# Replacements in a minibinder against a short subunit dehydrogenase

The target was a short subunit dehydrogenase from the Terrabacteria group.

Target sequence: MVLNSLSKSVVVVTGASSGIGRATALAFADQGSAVVVAARRKEPLDELVEECRQRGTAAIPVPTDVVDEEAVRQLARTAVDRLGRIDVWVNNAAVTLFARIEDAPMDAFRRVIDTNLFGYLHGARAVLPIFAAHAPRRRRCRCAGRGSTRASR

Starting binder: MKLSKKERAELVESIVKKAREEYIKKHGLKPNELNKIIAYLLSKILKTPVFVSGGNLVNILVRD

Backbone model:
């Protein structure tokens, strides 16, 4: 195992308060990543953050309902404001419906779509512009390449 | 120790995979057909893999 290989990275994990999301956040903390952990309820996030900090990494709890796109945008903004960057975004906030098609109310199906489909799209829509902004700038003009104008590359 | 961009992405994916596998082994969750369909749709929209594990969906977006 290569510890601290990700020590300068910032990882956002949705659905982080339990299950796979919680395990994922702890695994990144073991690799030295700073973690931003999001879920609807704050108290389990506070417990997770303490455990991450005991592993020597920065950790930030952000209560977030992924169904709310503006909340997800604010999650991403908080990660950048507090930690300066985002390197990995883990969409994990999902619900599961274990019912026959005729047995579950339509609200249950709608909740699955809103959370698992739209919630994941909200994550991607929030973070992909941030990734593009972090990428090394192409210094090429539209018609010809040119040397870098940045201080380092 | 410096990882290439490809090596870093692979490491990130392996970390998540290990966390998922340990959780599923402990709890024994089964995939859900609706979540499989949603994962397929997301993978086509986002052009990145979406994993279905124990009735859960995991999608990982990594900075270039």
């Amino acid at each position: 195992m290569v510890l601290n290989s990700l020590s300068k990275s910032v990882v956002v994990v949705t659905g982080a308060s339990s299950g796979i999301g919680r395990a994922t956040a702890l695994a990144f903390a073991d690799q030295g990543s700073a973690v931003v952990v999001a879920a609807r309820r704050k108290e389990p996030l506070d417990e997770l953050v303490e455990e991450c900090r005991q592993r020597g990494t920065a950790a930030i709890p952000v209560p977030t309902d992924v169904v709310d796109e503006e909340a997800v945008r604010q999650l991403a903004r908080t990660a950048v404001d507090r930690l300066g960057r985002i390197d990995v975004w883990v969409n994990n906030a999902a619900v599961t419906l274990f019912a026959r098609i005729e047995d579950a109310p339509m609200d249950a199906f709608r909740r699955v779509i809103d959370t698992n489909l739209f919630g994941y799209l909200h994550g991607a829509r929030a973070v992909l512009p941030i990734f593009a902004a972090h990428a090394p700038r192409r210094r090429r003009c539209r018609c010809a390449g040119r040397g870098s104008t940045r201080a380092s590359r | 120790m410096k990882l290439s961009k490809k090596e870093r992405a692979e490491l990130v994916e392996s970390i998540v995979k290990k966390a998922r596998e340990e959780y599923i082994k402990k709890h024994g969750l089964k995939p859900n057909e609706l979540n499989k369909i949603i994962a397929y749709l997301l993978s086509k929209i986002l052009k990145t893999p979406v994993f279905v594990s124990g009735g859960n969906l995991v999608n990982i977006l990594v900075r270039d």

Every structure and every gain, loss or tie described here was computed rather than measured.

1. The first trial made R20H in the binder's first helix, where arginine lay against target I20. The replacement was predicted to strengthen binding and was kept. Histidine still touched I20, and binder M1 reached target S5. The compact ring may have fitted better, although the contacts gave no clear reason.

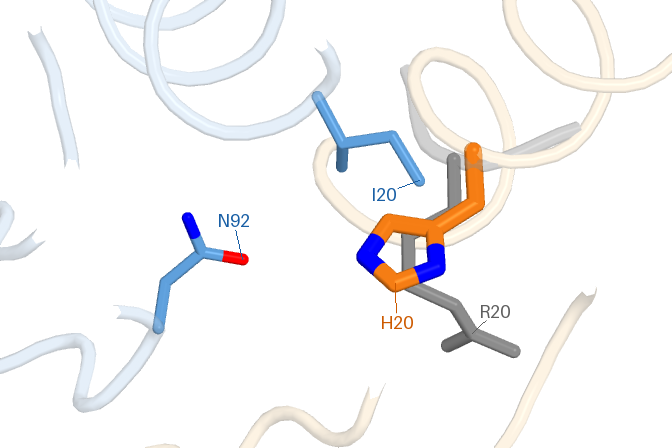
R20H beside target I20 and N92, with the old side chain gray, the new one orange and target residues blue. These views use one predicted model apiece and draw its polar contacts as dashes; the description keeps to bonds found in a majority of the models.

2. N56I/L57P changed a binder strand, where N56 touched target I20 and hydrogen-bonded to N92, and L57 met target A94, N116 and Y120. The pair came out ahead in the prediction and was carried forward. Isoleucine rested against target N92 and A94, while proline retained the backbone hydrogen bond to Y120. Either nonpolar packing or a stiffer backbone could have helped.

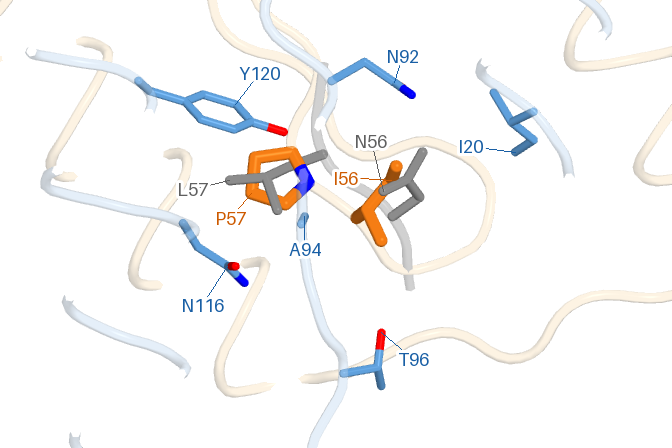
N56I/L57P near target N92, A94, N116 and Y120.

3. L11F/V16N replaced first-helix residues that touched target L6 and F28, respectively. Predicted binding was greatly reduced, and the pair was dropped. Phenylalanine reached target S5 and L6, while asparagine exchanged the F28 contact for a hydrogen bond to T24. That bond may have been poor compensation for lost hydrophobic packing.

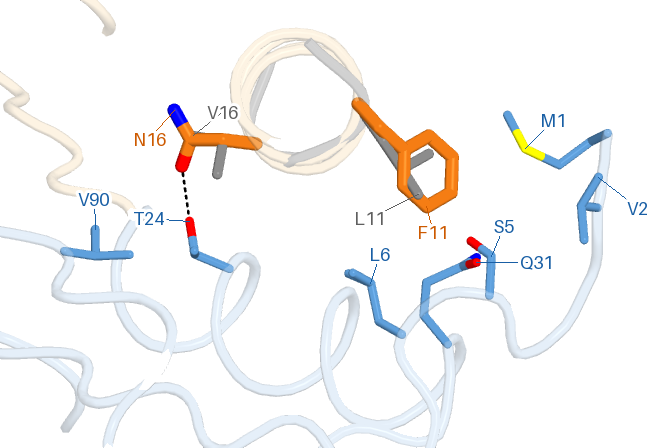
L11F/V16N with target S5, L6 and T24.

4. H20Q/N32D/T48S altered three binder sites. H20 by now hydrogen-bonded to target T24 besides touching I20, N32 met target T96 and F98 and bonded to the L97 backbone, and T48 had no lasting partner. The set fell far behind in the prediction and was discarded. Glutamine lost histidine's contacts and aspartate only grazed target T96, so either could have been responsible.

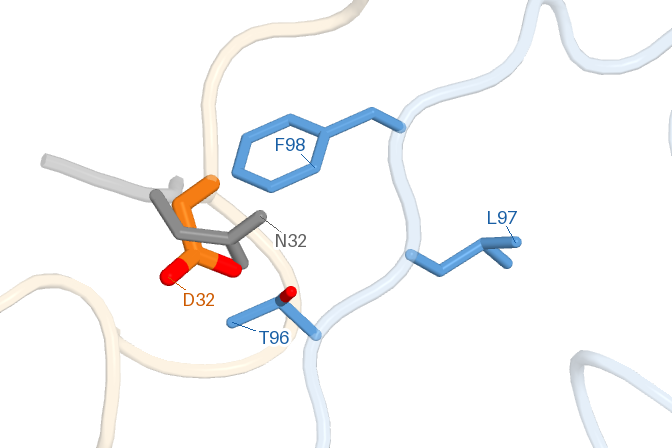
N32D beside target T96, L97 and F98.

5. I56Y alone replaced the isoleucine lying against target N92 and A94. It was predicted to weaken binding sharply, so isoleucine stayed. Tyrosine met target A94, V95 and T96 but left N92, and binder N32 lost its T96 contact. The large ring may have displaced neighboring interactions.

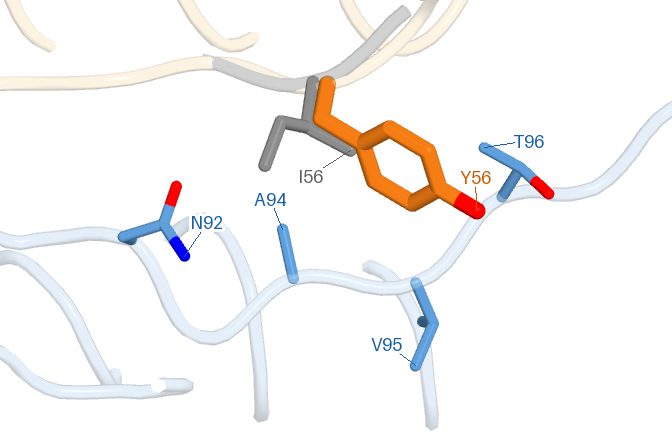
I56Y among target N92, A94, V95 and T96.

6. In I24T/L34F/V58P, the original residues touched target I20, touched V112, and skirted V90, N91, N92 and Y120, respectively. Predicted binding dropped steeply, and none was kept. Threonine nearly lost target I20, although phenylalanine added F109 and I113 and proline met N92. Poorer coverage of I20, or strain from a second consecutive proline, may have outweighed the additions.

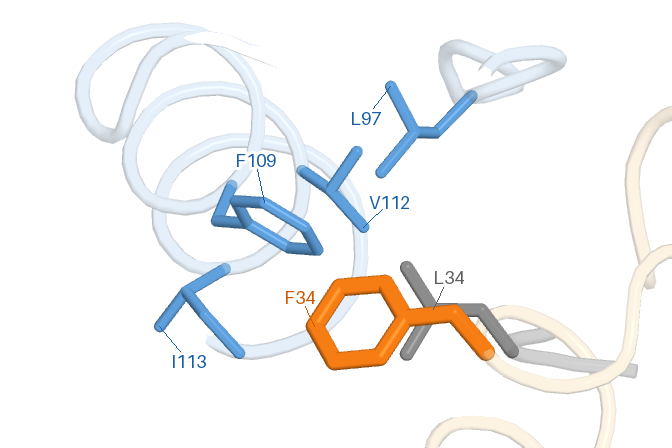
L34F near target F109, V112 and I113.

7. N32D/I56K changed the asparagine on the target's T96–F98 loop and the isoleucine at target N92 and A94. The pair came out far behind in the prediction and was set aside. Aspartate kept only the bond to target L97, while lysine bonded to the A94 backbone and touched T96. Partly burying two charges may have cost more than these bonds returned.

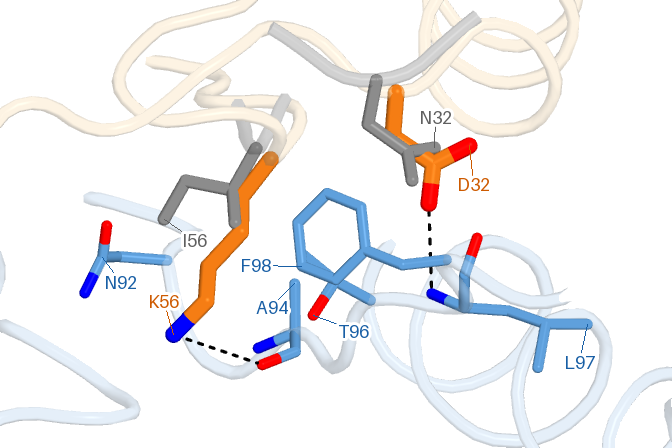
N32D/I56K with target N92, A94, T96, L97 and F98.

8. A19K/L29F replaced an alanine that brushed target A23, T24 and A27 and a loop leucine that touched target I20. Predicted binding was much reduced, and both were rejected. Lysine leaned on target A23 and A27, but phenylalanine found no stable partner, and binder I24 also left target I20. The larger side chains may have shifted the first helix.

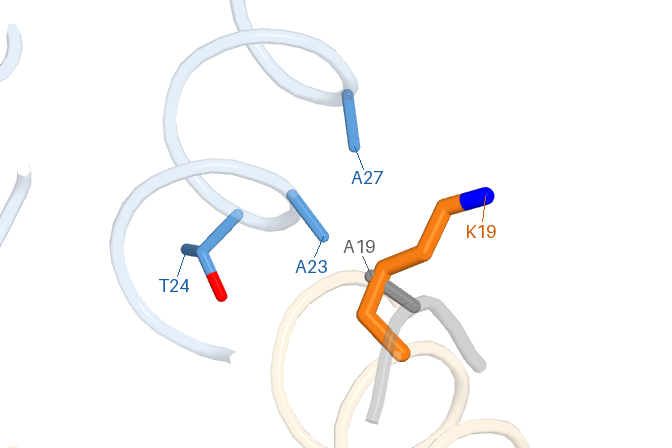
A19K facing target A23, T24 and A27.

9. E33P/K47G/I56K combined two sites lacking regular target contact with the isoleucine beside target N92 and A94. The set was predicted to weaken binding greatly and was dropped. Lysine touched only target A94, and the other two remained off the interface. Lost packing or altered backbone flexibility could have contributed.

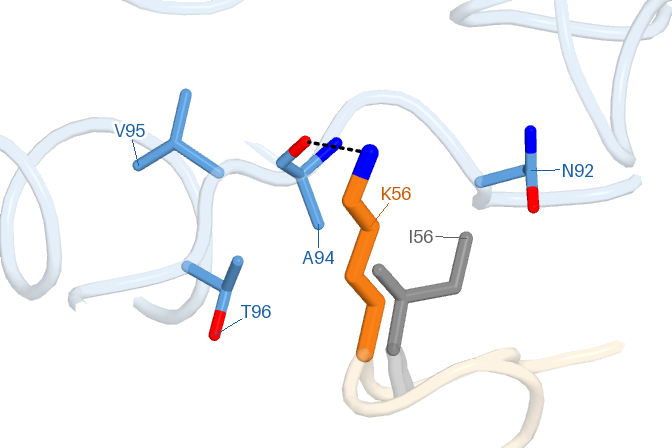
I56K near target N92, A94, V95 and T96.

10. I38Y/L46V/I56K changed the same strand isoleucine and two second-helix residues: I38, against target I113, N116 and L117, and L46, against target L121 and A124. The design fell far behind in the prediction and was discarded. It could not be placed reliably on the target, leaving its contacts unknown. Crowding by tyrosine was one possible cause.

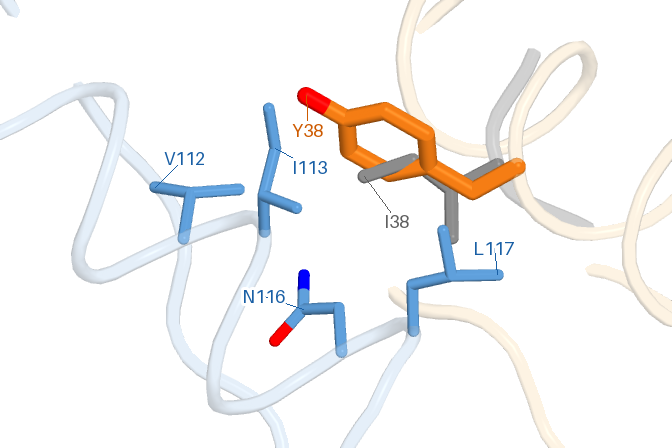
I38Y with target V112, I113, N116 and L117.

11. A19V/L61Y enlarged the alanine near target A23 and a strand leucine that touched target A124 and V127. Predicted binding was essentially unchanged, and the best design so far stood. Valine met target A23 and T24, while tyrosine added L128 and F131 and preserved the backbone bond to W89. Losses elsewhere, including binder H20's hydrogen bond, may have offset these gains.

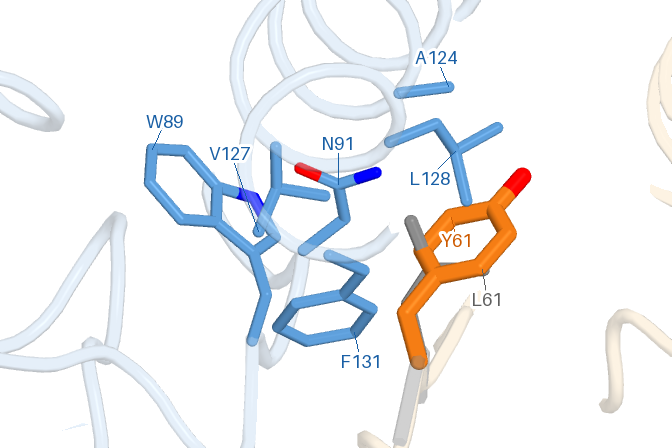
L61Y among target W89, A124, V127, L128 and F131.

12. I56R/N59L/R63N altered the binder's last stretch. I56 touched target N92 and A94, N59 met target Y120 and hydrogen-bonded to N91, and R63 formed a salt bridge with target D87 near R85. The prediction was roughly level, and the set was not adopted. Arginine at 56 touched target A94, and the backbone bonds to N91 and D87 survived without the side-chain bonds. Backbone pairing may have mattered more here, and relieving repulsion from target R85 may have balanced the lost salt bridge.

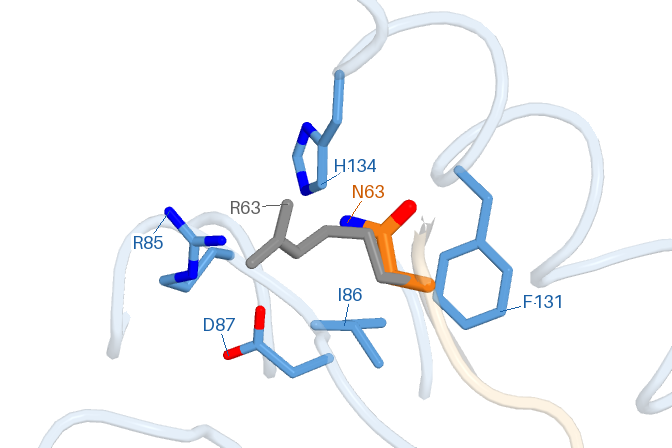
R63N near target R85, D87, F131 and H134.

13. V12K/H20M replaced the valine against target F28 and V88 and the histidine at target I20 and T24. Predicted binding was severely reduced, so both were reverted. Neither new residue held a consistent contact. Lysine probably suited the hydrophobic patch poorly, and methionine lacked histidine's hydrogen-bonding ring, but their effects could not be separated.

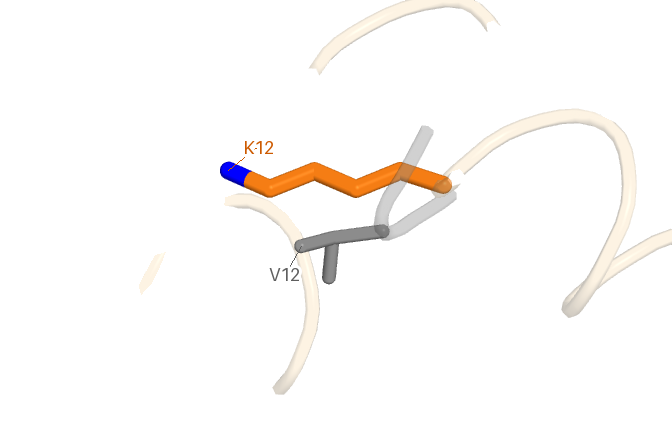
V12K, with the old binder laid onto the new pose and no target residue close enough to draw.

14. L41Y/L46V changed second-helix leucines, one touching target L117 and the other L121 and A124. The pair came out about even in the prediction and was not kept. Tyrosine lost contact and valine only skimmed its partners, while binder A19 and L61 gained packing. Neither leucine appeared essential, which suggested that L46V alone did not explain trial 10.

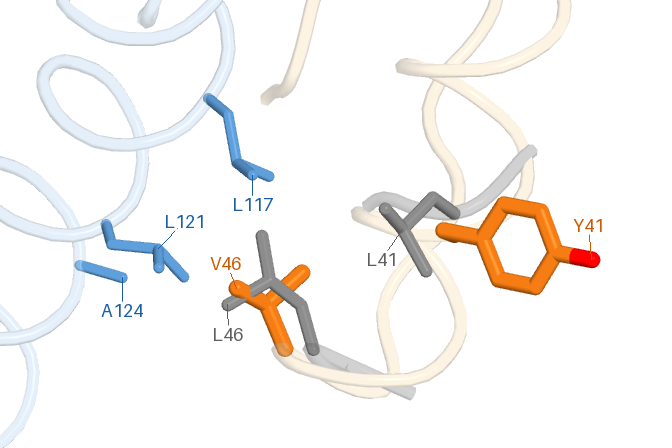
L41Y/L46V beside target L117, L121 and A124.

15. L3H/V58Y/N59Q replaced a leucine without a regular partner, a valine loosely adjoining target V90–N92 and Y120, and the asparagine bonded to target N91. Predicted binding hardly moved, leaving the best design so far in place. Histidine and tyrosine made only glancing contacts, and glutamine kept both backbone and side-chain bonds to target N91. The preserved pairing probably explained the tolerance.

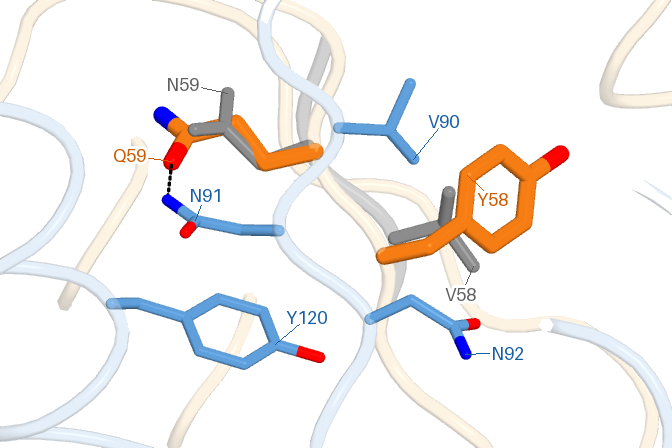
V58Y/N59Q with target V90, N91, N92 and Y120.

16. V12A/K36D/D64P changed the valine at target F28 and V88 and two residues without persistent target contacts. Predicted binding was improved, and all three were kept. Alanine retained target F28, aspartate stayed off the interface, and proline reached target F131. Binder L3 and A19 also met target S5 and A23, respectively. Closer seating of the first helix or the new terminal contact may have helped, though no replacement was tested alone.

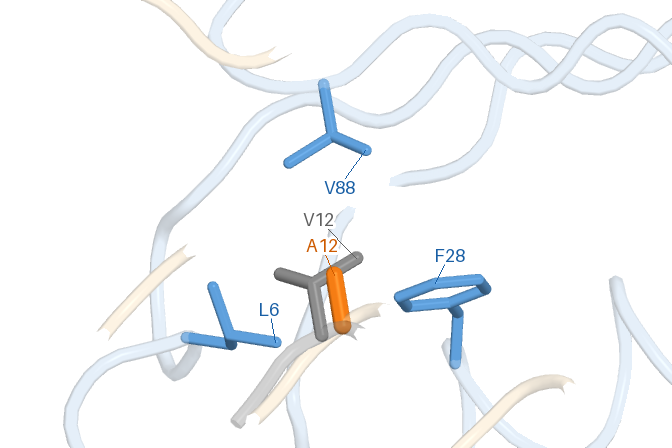
V12A near target L6, F28 and V88.

The best design overall came from trial 16, carried V12A/H20R's reverse at position 20 (R20H) together with K36D/N56I/L57P/D64P, and finished far ahead of the start in the prediction.

Final binder: MKLSKKERAELAESIVKKAHEEYIKKHGLKPNELNDIIAYLLSKILKTPVFVSGGIPVNILVRP

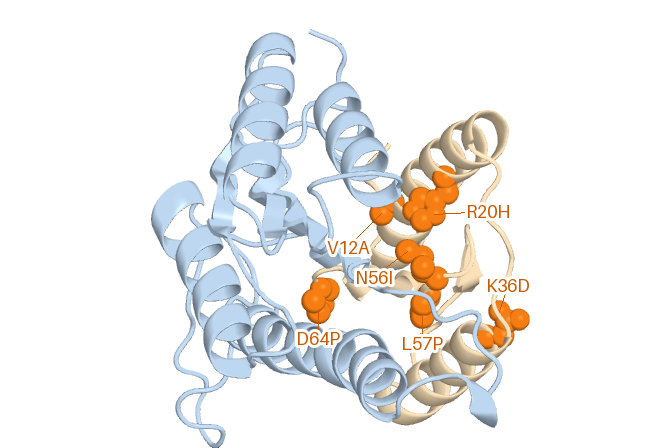
The final complex, with the target pale blue, the binder pale orange and side chains that differ from the start as orange spheres.

On the binder's first helix, the predictions favored nonpolar residues at 12 and 16 against target F28, with alanine sufficient at 12, and histidine at 20 beside target I20 and T24. They favored keeping asparagine at 32 against the target's L97 backbone. On the second helix, binder I38 and L42 covered the hydrophobic surface around target L117, and N35 hydrogen-bonded to target V95 and N116, although 35 and 42 were never varied.

Along the strand, the predictions favored isoleucine at 56 with proline at 57, and backbone pairing from binder 59, 61 and 63 to target N91, W89 and D87. Side chains at those three pairing positions tolerated change, as did 41 and 46. The clearest thing to avoid was tyrosine at 56. Lysine at 12, 19 or 56, asparagine at 16, aspartate at 32 and tyrosine at 38 were also suspect, though tested only in combinations, and arginine at 56 appeared in a neutral set. Extra contacts from bulkier residues did not reliably improve predicted binding.